The surface our binder covers is a helical stretch and the beta strands beside it, on a bacterial NIPSNAP domain-containing protein. It mixes charged and polar side chains with hydrophobic patches. The binder is a nanobody, which meets it with all three CDR loops and part of its framework. Every structure and binding effect here comes from computation, not from measurement.

Here is the target: MFYEFRTYTCVPGKLPIVLKRFETATLALFEKHRIQRITPLFTVAVGEDNMQIKYVLQWESHEERDRAWSAFRADPGWQKALAESEKDGQVVVKISNELLAAAPFSLK

And here is the starting nanobody: QLQLVESGGGLVQAGGSMRLSCAASGSIGFDADGWHRQAPGKQRELVAQIADGTTNYDDSVKGRFTISRDNTKNTVYLQMNSLKVEDTAVYYCARTLKDLQWHLYWGQGTQVTVSS

Numbering runs sequentially along each chain, with no antibody scheme. We compare each variant with the template, the best design so far.

We begin in CDR3 with W102V, which by the model is about as likely to bind as the start. The tryptophan lies against the target's R6, W69, F72 and R73, whereas valine touches W78 and I95. One set of contacts seems to make up for the other, and we keep the starting template.

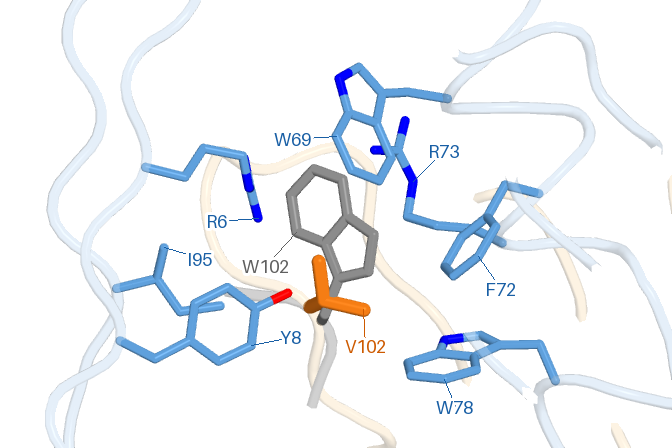
W102V, with the old side chain gray, the new one orange, and target residues including R6, W69, W78 and I95 blue. The close-ups each come from a single predicted structure, whose polar contacts are dashed; some don't hold up in repeat predictions, and the text doesn't count them.

Next come Q101L and H103I together, and the model rates this variant less likely to bind. The binder's Q101 hydrogen-bonds to the backbone of target I95, while H103 only grazes the surface. Leucine's side chain cannot make that bond, a plausible cost, but the variant has no reliable placement and we cannot separate the mutations.

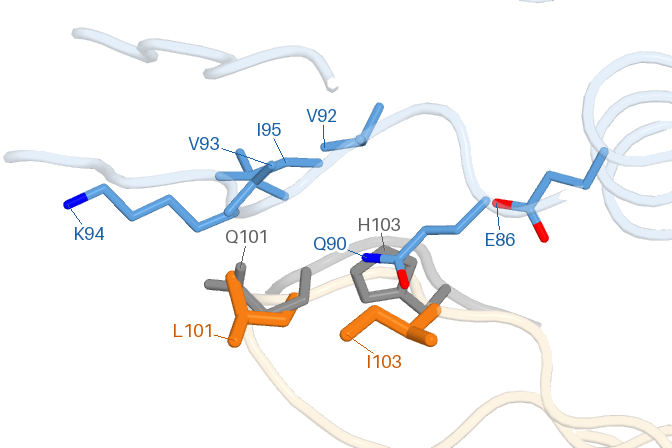
Q101L and H103I near target E86, Q90 and V92 through I95.

Pairing D31M in CDR1 with L100G in CDR3 leaves the predicted chance of binding about the same. Methionine still rests on target S70, R73 and A74, but gives up the aspartate's hydrogen bond to S70 and salt bridge with R73. Binder position 100 stays marginal. Contacts shift elsewhere in CDR3, perhaps in compensation.

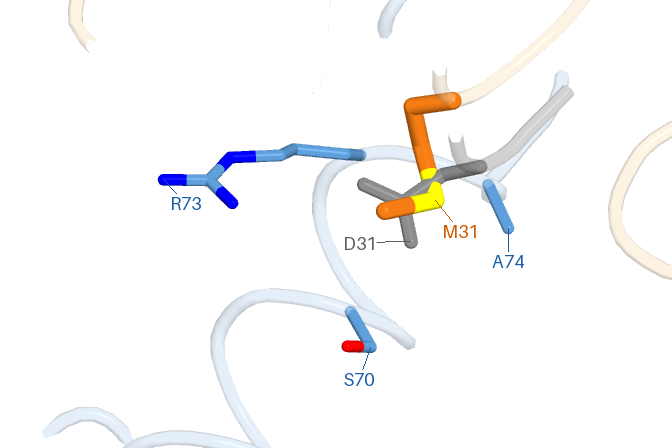
D31M beside target S70, R73 and A74.

With L97D, binding is neither more nor less likely, by the model. The binder's backbone hydrogen bond from this position to target R73 disappears, and D31 lets go of target S70. Meanwhile, its L100 and W102 gain packing, which may balance the losses. The template stands.

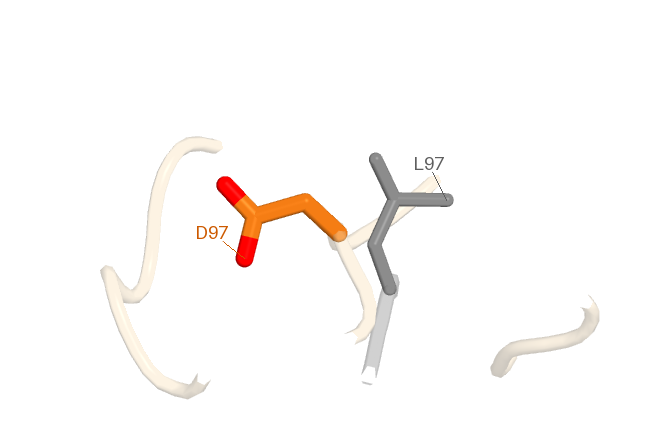
L97D, with no target residue near enough to draw.

Now take D33R in CDR1 with N56Q in CDR2. The model finds this far less likely to bind. In the template, D33 brushes target Q79 and N56 leans on target P76. Both replacements are longer, and one reverses a charge, so crowding or repulsion is possible, though we have no dependable structure to check.

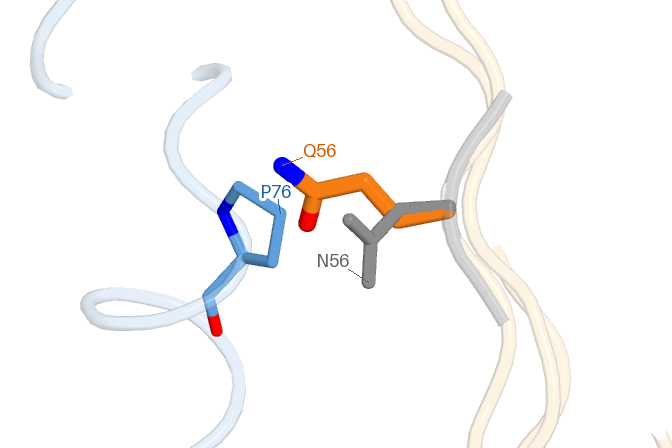
N56Q and target P76, with the variant overlaid on the template's pose.

G34R with K98N is less likely to bind, according to the model. The binder's G34, in CDR1, sits just within reach of target Q79, and K98 hydrogen-bonds to target S70 despite lying near the like-charged R73. Arginine may not fit where glycine does, or asparagine may fall short of S70. The variant's position is too uncertain to tell.

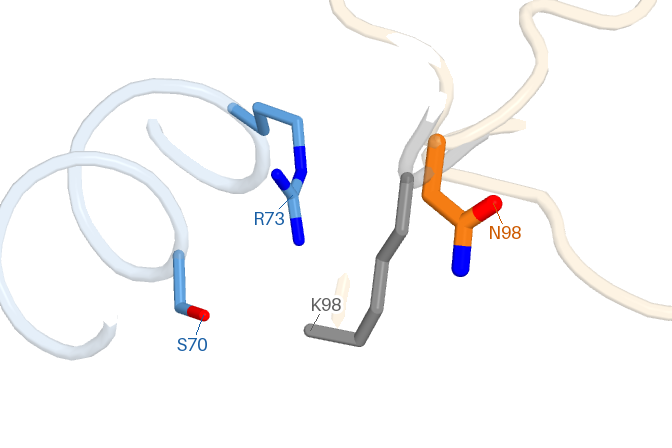
K98N alongside target S70 and R73.

What about D33E alone? It makes predicted binding less likely, and leaves no convincing complex. We have kept the charge and added just a methylene, at a residue that scarcely meets target Q79. The contacts do not explain this result.

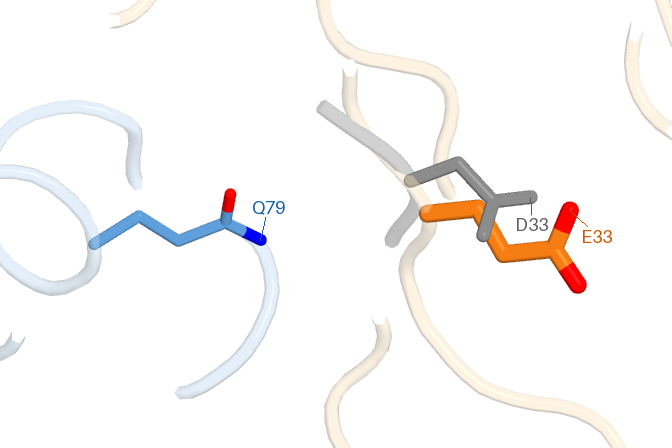
D33E next to target Q79.

The next variant combines A51K in CDR2 with L100R, and comes out far less likely to bind in the model, with no settled placement. The binder's small A51 fits against target A74, and L100 skims a patch containing target R6 and R65. Lysine could crowd the first site, and arginine could be repelled at the second.

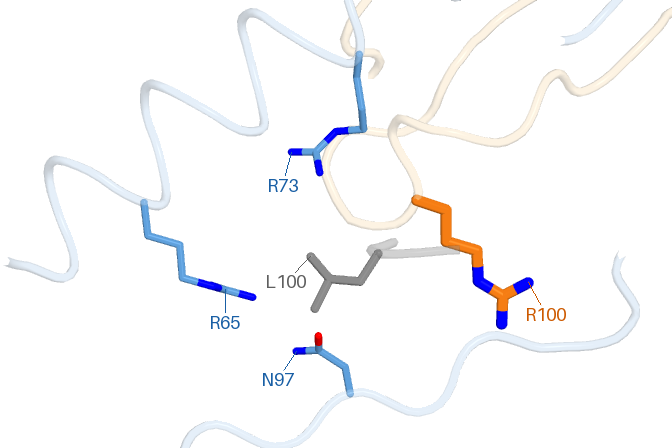
L100R with target R65, R73 and N97, the variant superposed on the template's pose.

Then we have N56D with L100I, which the model makes more likely to bind. Aspartate keeps the contact with target P76, and isoleucine has no consistent partner. The gains appear elsewhere: binder H103 now hydrogen-bonds to target E86, and W102 reaches target I95, although K98 loses its bond to S70. CDR3 may be settling differently, but neither mutation can claim the credit alone. Both go into the template.

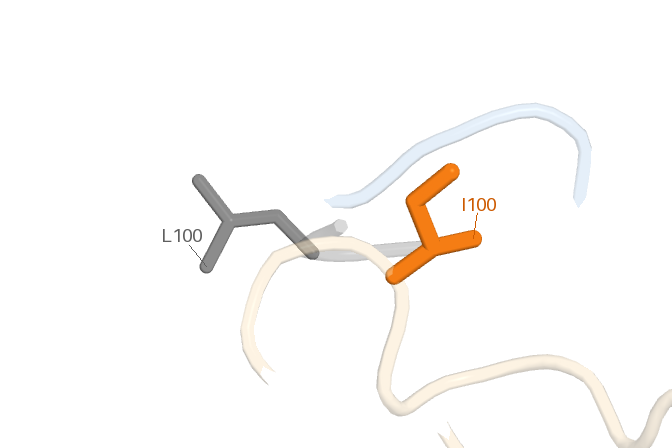
L100I, with the earlier binder overlaid on the variant's pose and no target residue near enough to draw.

From there, D56L with H103S gives a design far less likely to bind, by the model, and hard to place on the target. Serine is probably too short to reproduce the histidine's hydrogen bond to target E86 and its packing against Q90. Leucine also removes a polar group beside target P76, so either mutation could be responsible.

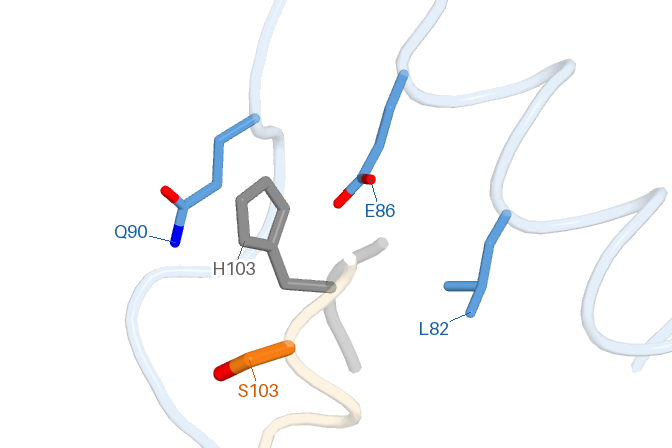
H103S with target L82, E86 and Q90, the variant set onto the template's pose.

Consider G34K by itself. Predicted binding becomes far less likely. In the current template, the backbone of G34 hydrogen-bonds to target Q79, and with lysine no credible arrangement emerges. Glycine has only a hydrogen for a side chain, so the natural inference is that this close approach leaves little room for more.

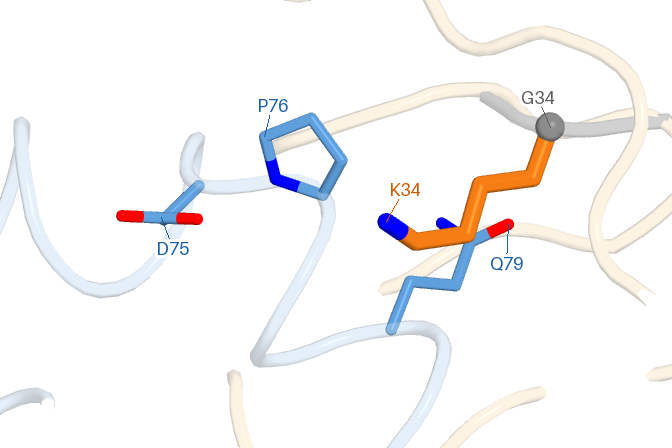
G34K with target D75, P76 and Q79, the variant overlaid on the template's pose.

For G34Q with K98D, the model's verdict is again far less likely to bind, with no trustworthy pose. The binder's K98 hardly contacts target R73 in this template, so suspicion falls on glutamine disturbing the backbone bond to target Q79. That would suggest bulk matters even without charge, though K98D may contribute.

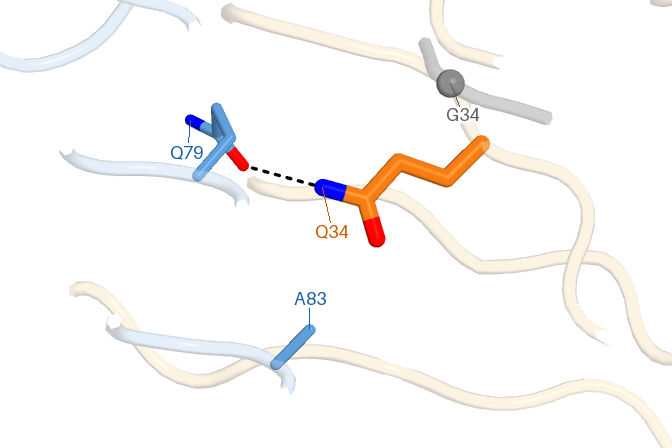
G34Q near target Q79 and A83.

Back in CDR2, D56Y is more likely to bind, by the model. The aspartate touches only target P76. Tyrosine keeps that contact and extends to K80, both packing against it and hydrogen-bonding to it. A ring tipped with a hydroxyl seems well suited to a proline with a lysine one helical turn away. We carry Y56 forward.

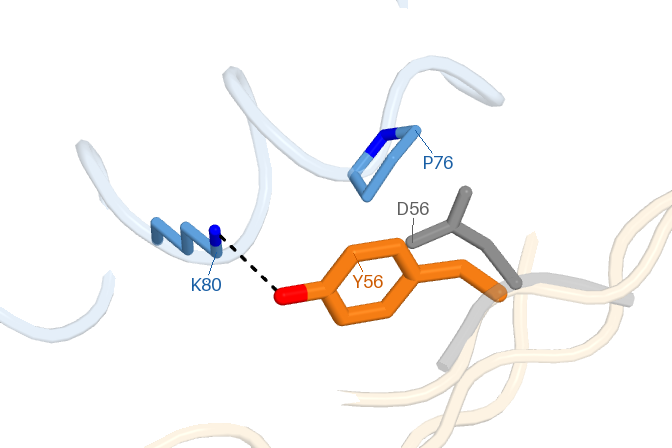
D56Y beside target P76 and K80.

Now D52G and W102E arrive together, and the model judges binding more likely. Binder position 52, in CDR2, has no lasting target contact before or after. At 102, glutamate retains the tryptophan's packing on target W78 and I95, and adds salt bridges with R6 and R21 and a hydrogen bond to Y8. So a site that tolerates tryptophan or valine also offers polar partners for a carboxylate. That probably explains the gain, although D52G is never tested alone. The template takes both.

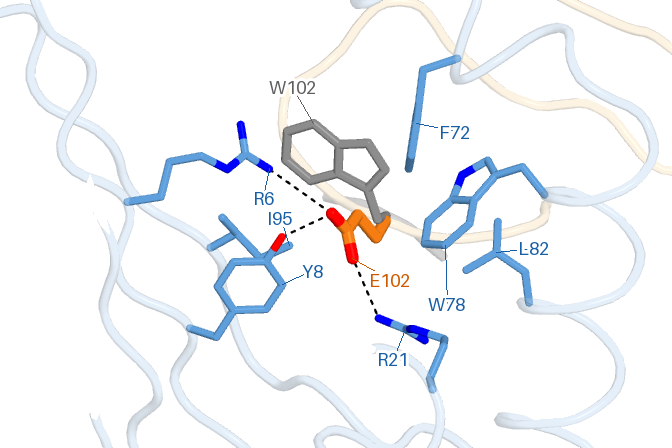
W102E among target residues including R6, Y8, R21, W78 and I95.

Q49A, a single mutation in CDR2, leaves the nanobody far less likely to bind in the model. The glutamine hydrogen-bonds to target Q79 and the backbone of A74, and lies against P76. Alanine retains only a faint touch on Q79, and the binder's H36 loses its own bond to that residue. Glutamine appears to hold a small polar network together.

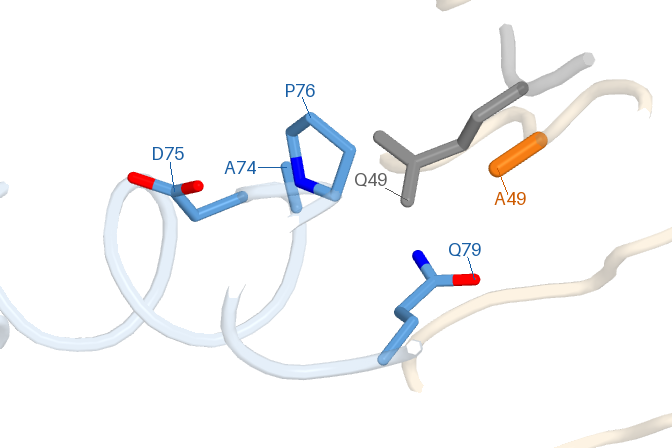
Q49A facing target A74, D75, P76 and Q79.

Put Q49V together with D33L, and computed binding is also far less likely. Valine touches target A74 and Q79 but cannot supply the amide's hydrogen bonds, and leucine finds no stable partner. The nanobody shifts, with its D31 leaving target S70 and R73. Packing seems a poor substitute for those bonds, though D33L may share the blame.

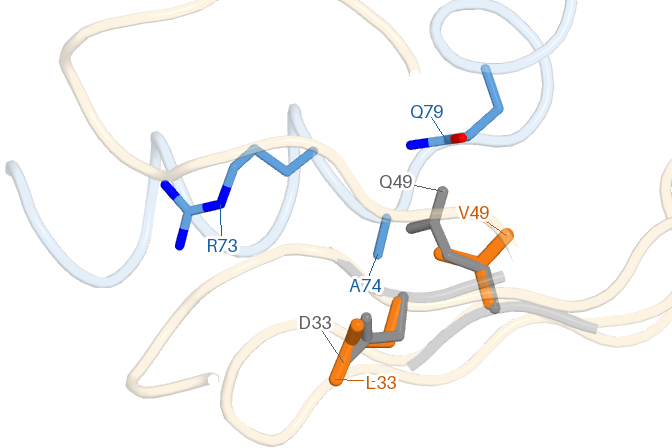
Q49V and D33L with target R73, A74 and Q79, the template superposed on the variant's pose.

We turn to G34M with D99Y, which the model considers far less likely to bind and cannot position reliably. Both original residues make only glancing contact here, G34 with target Q79 and D99, in CDR3, with target R73. Crowding at 34 would fit every substitution we have seen there, but the tyrosine's effect remains unknown.

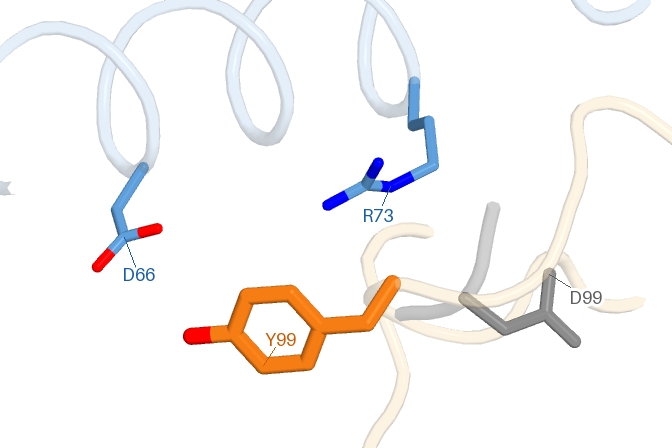
D99Y with target D66 and R73, the variant set onto the template's pose.

Combining Y56M with Q101D makes binding far less likely, by the model. Methionine stays on target P76 but loses K80. Aspartate, shorter than glutamine, loses the hydrogen bond to the backbone of target I95 and merely skirts that strand. Separate parts of the interface suffer at once, so we cannot apportion the cost.

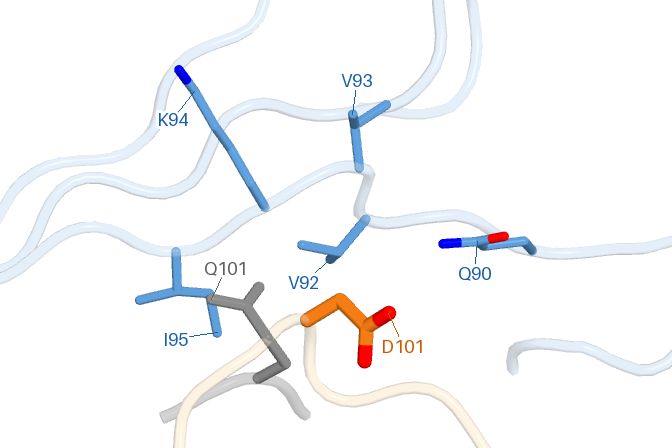
Q101D along target Q90 and V92 through I95.

The best design overall therefore carries D52G, N56Y, L100I and W102E. By the model, it is far more likely to bind than the start, and its interface is predicted with confidence.

Here is its sequence: QLQLVESGGGLVQAGGSMRLSCAASGSIGFDADGWHRQAPGKQRELVAQIAGGTTYYDDSVKGRFTISRDNTKNTVYLQMNSLKVEDTAVYYCARTLKDIQEHLYWGQGTQVTVSS

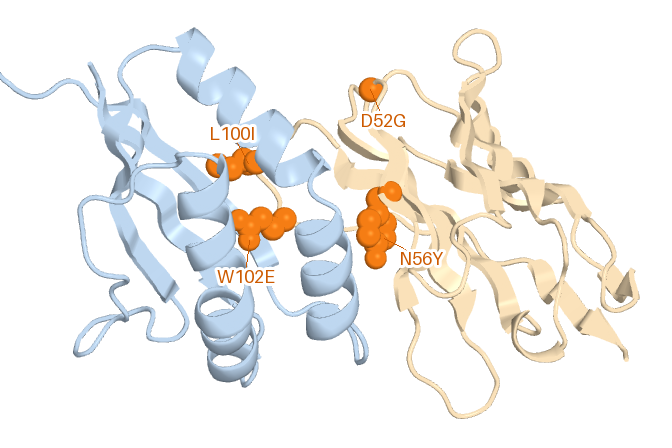
The whole final complex, with the target pale blue, the binder pale orange, and side chains that differ from the start as orange spheres.

So what does this target want? Along its helical stretch, the predictions favor glutamine at binder position 49, bonding to target Q79 and the A74 backbone, and tyrosine at 56, spanning target P76 and K80. The framework's H36, L46 and W106 also meet this face, though no variant tests them.

Toward the strands, they favor a CDR3 with glutamate at 102, facing target R6, R21 and Y8. On either side sit a glutamine at 101, long enough to bond to the target's I95 backbone, and a histidine at 103, reaching target E86. These preferences come from paired mutations, so hold them more loosely.

Binder positions 31 and 97 look more forgiving. What the predictions advise against is a long side chain in place of G34, the loss of the amide at 49 and, less certainly, replacing D33 or bringing bulky positive residues to 51 and 100. Above all, they favor leaving room around target Q79, and supplying side chains that can pack and hydrogen-bond at the same time.